Our target is a glutaredoxin domain-containing protein from unclassified Candidatus Peregrinibacteria.

Its sequence, possibly one domain of the protein, is: MHTCLTMPTFDLYCFPHCVDCEMLKEELRRRKIPFSNHDVSSSAAELTSMKVLTEGIVHFPVLVVDKDTEHIRVAAGLEDAKWLL

We start from this 92-residue minibinder: NNIRAPPIMVEVKGKDGKPMYMPVQVSRIDGRLSVAVIIIDENANKVFEIVIEDEKKVAKLLKNLVEEMKDLISPEILKELANIILELIKEV

Predicted structure:
């Protein structure tokens, strides 16, 4: 059996009072998946980082897997994000 | 028991020509409406934030949106934002 020597990274973009965002965080914690949380309403850099990865109306939460790599995957919305877990 | 509209962020153009963003979450939890509306500018400054948990406060939320944001967002766009909030409320 081969194990992957690199761990995927997870970056989650949220806004305050987003119920679906909290639900995704709870799912990540239940699965013991480490992640970085980014509040788009409190950092221009985090808002910009998310906007360059999305188009039009943005569905939240936005989950980014392997950010800053050629294997990047982006999901917008709770159900699509759950598929990347 | 719990019904949620998809949480979204809407982008509009402010009167100064710069983007502004409105994240919004609408849900009904155990029959109680909850609406959270935030508006942020391009520098992630919150220029508007209201959370209500009572259907009777919807009209006040929309009035405050228009009155507080009239110097930053055109009346035509504010009407569009209000309509988006109302459509999300209809979904729950």
């Amino acid at each position: 059996m081969h194990t992957c020597l690199t761990m995927p990274t997870f970056d989650l973009y949220c806004f305050p009072h987003c119920v679906d965002c909290e639900m995704l965080k709870e799912e990540l914690r239940r699965r013991k998946i480490p992640f970085s949380n980014h509040d788009v309403s409190s950092s221009a850099a985090e808002l910009t980082s998310m906007k360059v990865l999305t188009e039009g109306i943005v569905h939240f939460p936005v989950l980014v897997v392997d950010k800053d790599t050629e294997h990047i995957r982006v999901a917008a919305g709770l159900e699509d994000a759950k598929w990347l877990l | 028991n719990n019904i949620r509209a998809p949480p979204i962020m809407v982008e509009v153009k402010g009167k100064d020509g710069k983007p502004m963003y409105m994240p919004v979450q609408v849900s009904r939890i155990d029959g109680r409406l909850s609406v959270a509306v935030i508006i942020i500018d391009e520098n992630a400054n919150k220029v508007f934030e209201i959370v209500i948990e009572d259907e009777k406060k919807v009209a006040k939320l929309l009035k405050n949106l228009v009155e507080e944001m009239k110097d930053l967002i055109s009346p035509e766009i504010l009407k569009e934002l209000a309509n988006i909030i109302l459509e999300l409320i209809k979904e729950v």

The site on the target spans loop residues F15 to C18, V40 to S43 and I57 to F60, with helical residues including V19, D20, M23, A44, L47, M50 and K51. Nothing here is assayed: every structure and every effect on binding is a model's prediction. Each round mutates the running best, initially the starting design.

Q: In what direction, if any, would D to N at position 41 move predicted binding?

A: Sharply downward. Either residue in this binder loop only grazes target L47, so the contacts do not explain the drop. The lost negative charge may matter to the loop itself.

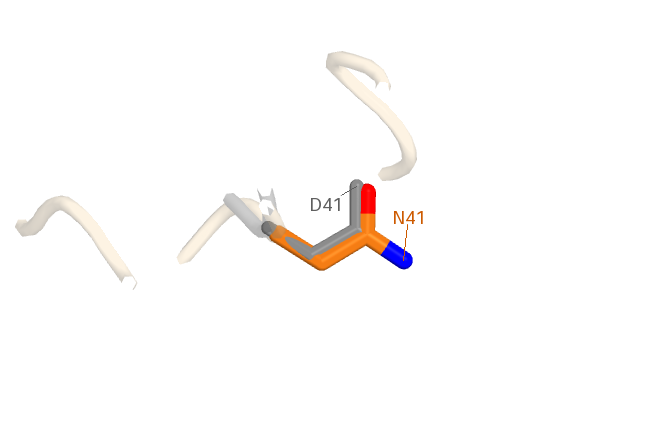
D to N at position 41, with the old side chain gray and the new orange; target residues, blue in close-ups, are too distant to appear here. Throughout, dashed lines are the polar contacts of just the one model drawn; the text counts only contacts that most of the models share.

Q: If we change A to S at position 44, do we lose affinity?

A: Yes, predicted affinity falls. The binder's alanine rests against target S42 and S43. Serine keeps those contacts, reaches S41 and hydrogen bonds to the backbone of target V40, S43 and A44. Added hydrogen bonds need not pay, perhaps because polar groups must shed water to form them.

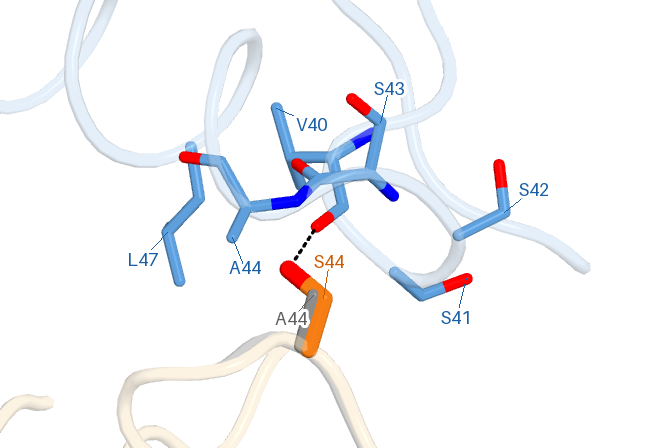
A to S at position 44, beside target V40 to A44 and L47.

Q: Take I to Y at position 3, Q to N at position 25 and I to L at position 38. Tell me plainly, do they help or harm?

A: They harm predicted binding badly. Position 3 has no stable target contact either way. Binder N25 trades a hydrogen bond to target V19's backbone for bonds to the backbone of P16 to C18, while L38 loosens against target P16. Binder P7, M9 and K46 also lose packing against target F60, V58 and S41, respectively. This round cannot apportion the blame.

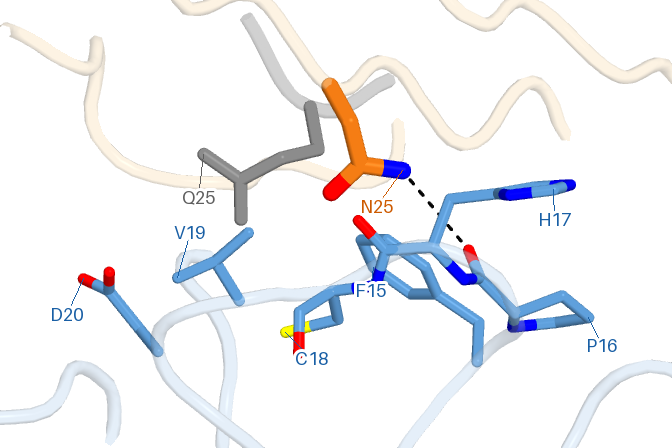
Q to N at position 25, beside target F15 to D20.

Q: Which way, if any, would Q to N at position 25 move binding by itself?

A: Upward, the model predicts, and N25 joins the running best. The shorter amide keeps its contacts with target F15, C18 and V19, including the V19 backbone hydrogen bond. It adds packing against H17 and a bond to that residue's backbone. Asparagine seems to fit this loop better, even though binder P7 loses its packing against target F60.

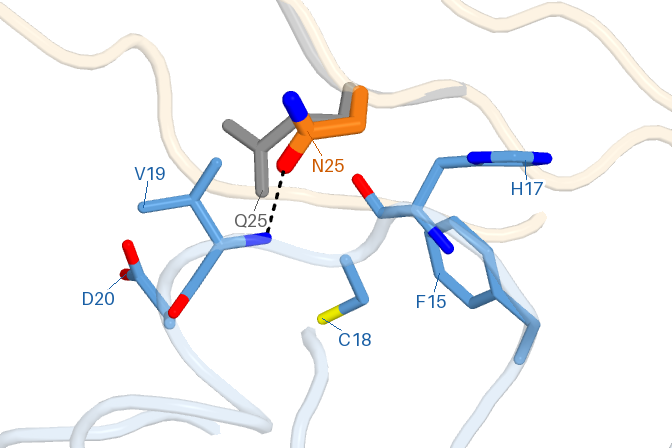
Q to N at position 25, with target F15 and H17 to D20.

Q: If we change R to Y at position 4, V to W at position 24 and N to F at position 43, do we lose affinity?

A: Yes, predicted affinity plunges, and the model cannot place the binder reliably. Binder R4 lies against target V19 and M23 and forms a salt bridge with D20, which tyrosine cannot replace. The other mutations add bulk where contact is faint. Any of them could be responsible.

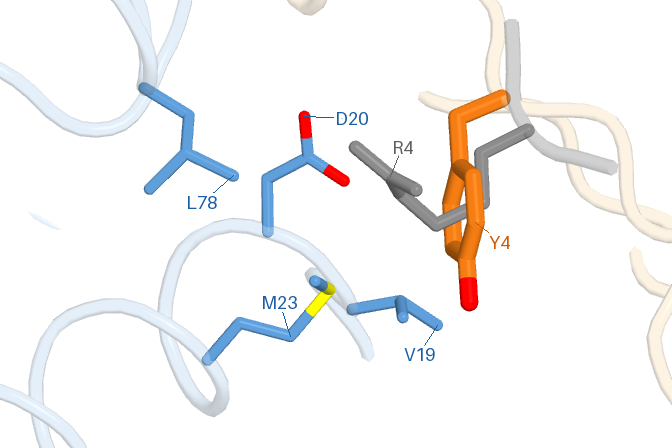
R to Y at position 4, overlaid on the earlier pose near target V19, D20, M23 and L78.

Q: Tell me plainly whether A to S at position 5 helps or harms binding.

A: It does great harm in the prediction. Neither loop residue touches the target steadily, yet binder M9 loses packing against target V58, and binder N25 against target F15. An indirect shift of the loop is possible.

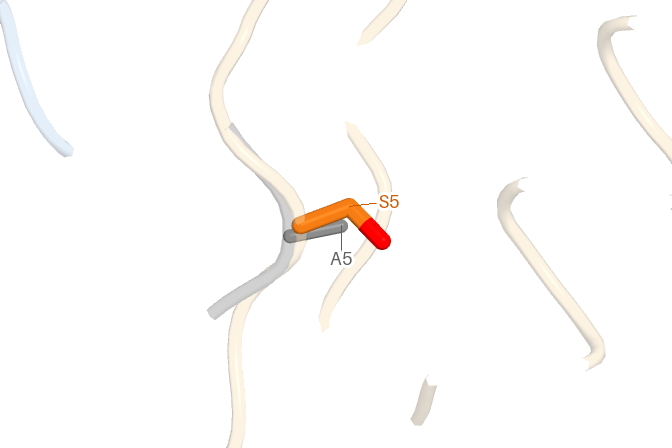
A to S at position 5, with no target residue near enough to draw.

Q: With N25 in place, in what direction would A to S at position 44 move binding?

A: Far downward, as modelled. Alanine sits against target S42 and S43, but the serine variant has no dependable placement, leaving no new contacts to explain why.

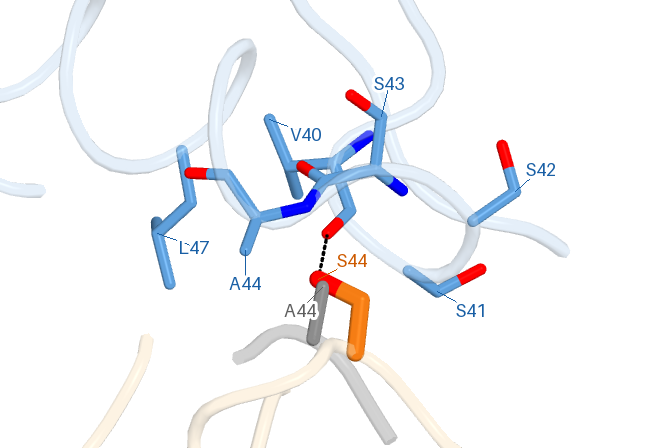
A to S at position 44, shown with target V40 to A44 and L47.

Q: If we change only I to L at position 38, do we lose affinity?

A: Yes, computed affinity falls steeply. This strand position still meets target P16, and binder V10 and N25 gain contacts with target I57 and P16. But binder R4 loses packing against target D20, and binder M9 against target L47 and V58. Moving a side chain's branch point may disturb the whole interface.

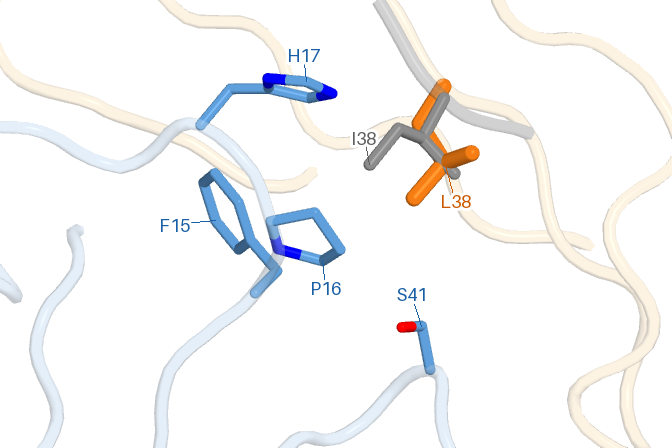
I to L at position 38, near target F15, P16, H17 and S41.

Q: Do R to V at position 4, I to N at position 38 and V to S at position 51 together help or harm?

A: They severely harm predicted binding, leaving the binder's placement uncertain. Valine cannot pair with target D20's charge, and polar groups replace the nonpolar ones against target P16 and H17. Each loss is a plausible cause.

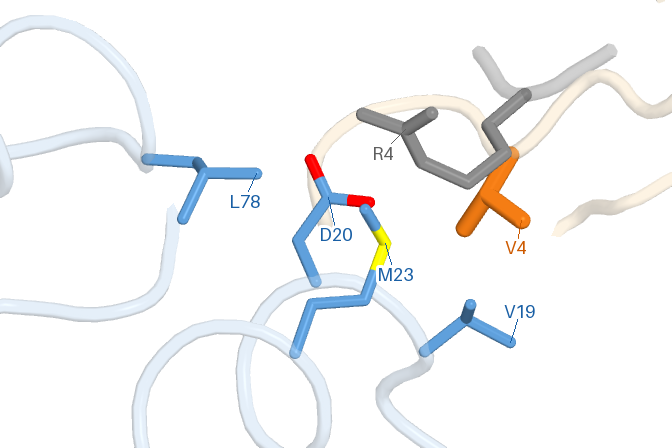
R to V at position 4, overlaid on the earlier pose beside target V19, D20, M23 and L78.

Q: In what direction, if any, would I to R at position 38 move binding?

A: Steeply downward in the model, with no trustworthy complex. Isoleucine offers a compact, nonpolar surface to the ring of target P16, and a long, charged arginine probably fits that spot poorly.

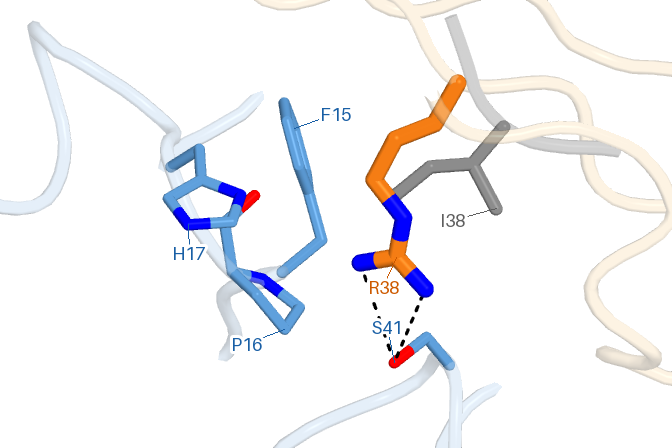
I to R at position 38, near target F15, P16, H17 and S41.

Q: If we change I to M at position 8, A to T at position 36 and N to T at position 43, do we lose affinity?

A: Yes, a large loss is predicted, and no reliable arrangement emerges. Binder I8 lies against target I57 and H59, binder A36 meets target H17, and binder N43 just brushes target A44. Methionine's flexibility or threonine's bulk at 36 could hurt, but we cannot separate them.

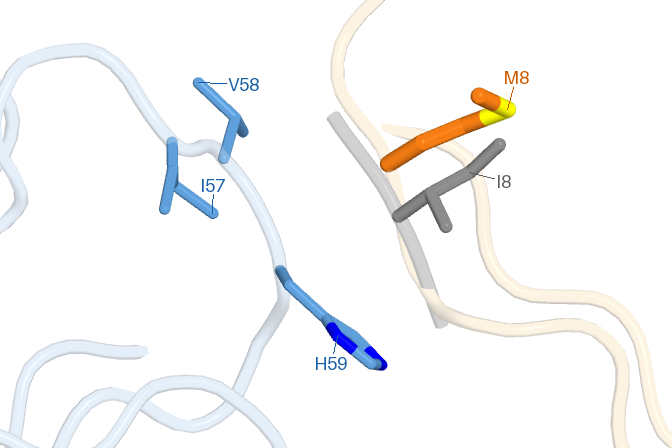
I to M at position 8, beside target I57, V58 and H59.

Q: Tell me plainly whether K to Q at position 46 helps or harms binding.

A: It greatly harms predicted binding, and the model cannot settle on a complex. This loop lysine touches only target S41, which hardly explains so large an effect. Its positive charge may matter.

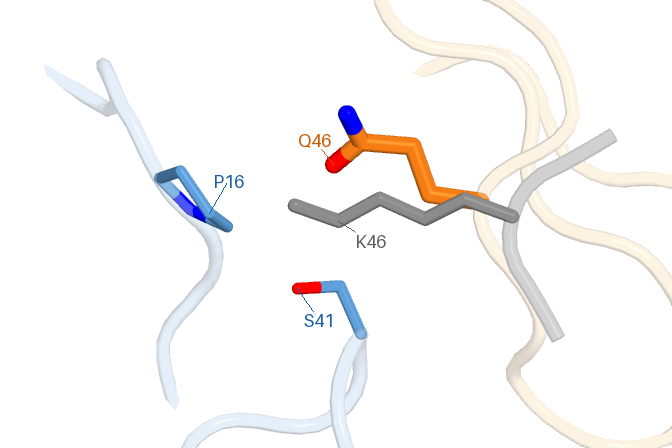
K to Q at position 46, near target P16 and S41.

Q: Which way would I to V at position 8, Y to F at position 21 and E to Q at position 42 move binding?

A: Far downward, by prediction, with the binder's position unresolved. The mutations trim a side chain facing target I57 and H59, remove a hydroxyl near target L47 and K51, and neutralize a peripheral loop residue. Changes that look conservative can be costly as a set.

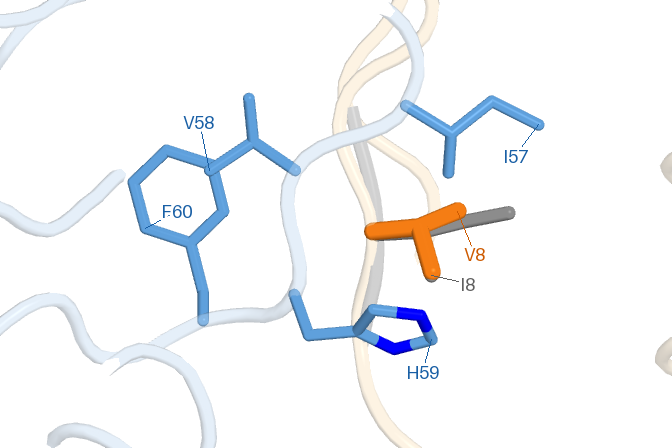
I to V at position 8, beside target I57 to F60.

Q: If we change P to A at position 7, P to F at position 23 and A to S at position 44, do we lose affinity?

A: No, we gain predicted affinity, and all three enter the running best. On the binder's third strand, P23 touches only target F15, whereas F23 also reaches V40, S41 and F60, plausibly filling a largely nonpolar space. Binder A7 gives up target C18 and D20 but keeps F15 and the backbone hydrogen bond with F60. Binder S44 adds a bond to target A44's backbone. Elsewhere, binder P6 gains target H59 and binder I40 loses target L47.

The aromatic ring is a tempting explanation, but nothing isolates it. Serine, unfavorable alone, may suit these new surroundings or simply be outweighed.

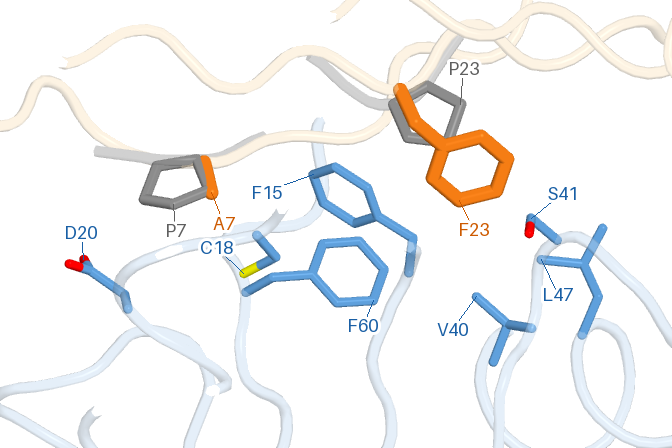
P to A at position 7 and P to F at position 23, among target F15, C18, D20, V40, S41, L47 and F60.

Q: Plainly, does M to F at position 9 help or harm binding?

A: It harms modelled binding a great deal. Phenylalanine retains target M50, V58 and F60 and gains K51, but loses L47 and the backbone hydrogen bond with V58. Neighboring binder I8 also loses target I57. The rigid ring may displace a strand that flexible methionine lets lie close.

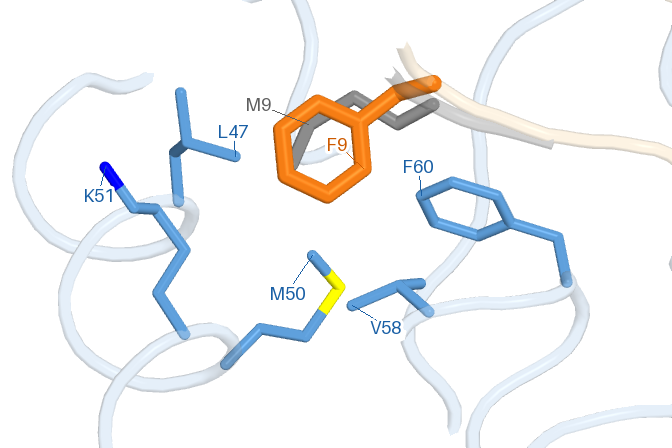
M to F at position 9, among target L47, M50, K51, V58 and F60.

Q: In what direction would M to V at position 9, F to I at position 23 and E to T at position 49 move binding?

A: Sharply downward in the prediction, without a credible bound arrangement. All three side chains shorten, probably weakening the packing around target M50, F15 and F60 and losing the hydrogen bond to target H17. Their separate shares are unknown.

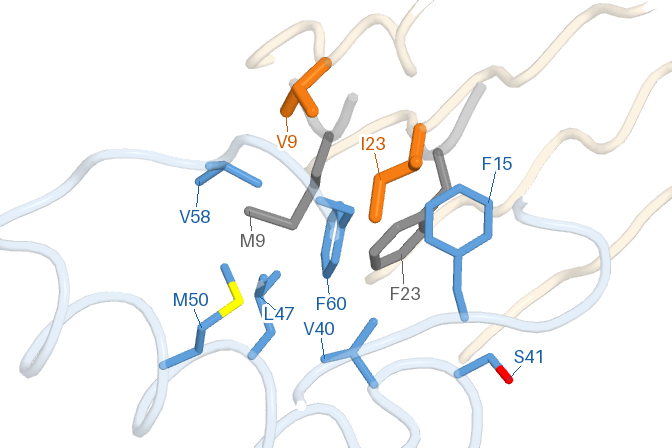
M to V at position 9 and F to I at position 23, with target F15, V40, S41, L47, M50, V58 and F60.

The best design overall carries A7, F23, N25 and S44. It is predicted to bind far better than the start, with a confidently modelled interface.

Its sequence is: NNIRAPAIMVEVKGKDGKPMYMFVNVSRIDGRLSVAVIIIDENSNKVFEIVIEDEKKVAKLLKNLVEEMKDLISPEILKELANIILELIKEV

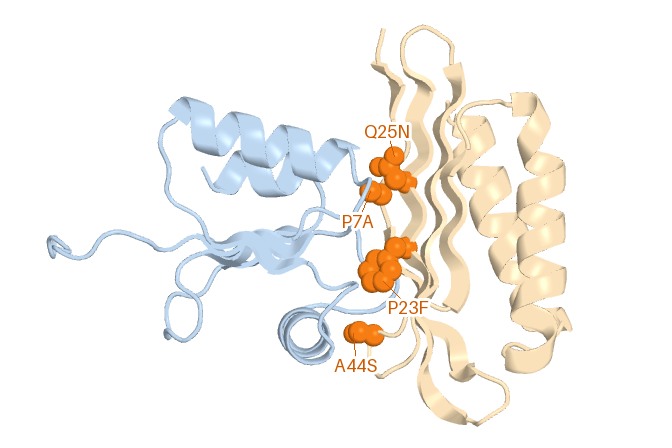
The whole final complex, with the target pale blue, the binder pale orange and side chains that differ from the start as orange spheres.

So what does this target want? The predictions favor backbone hydrogen bonds from binder positions 7 and 9 to target F60 and V58, supported by nonpolar side chains: isoleucine at 8 against target I57 and H59, flexible methionine at 9 among target L47, M50 and V58, and isoleucine at 38 against target P16. They favor a short amide at 25 for the backbone of target H17 and V19. Phenylalanine at 23, against target F15 and F60, is favored in company with binder A7 and S44.

Around that core, the best design keeps salt bridges from binder R4 and E11 to target D20 and K51, sets binder Y21 against target L47 and K51, and surrounds target H17 with binder A36, E49 and V51, though none of these is tested alone. The predictions argue against phenylalanine at 9, leucine or arginine at 38, serine at 5, serine at 44 on its own, and replacing the charged binder residues D41 and K46 with amides.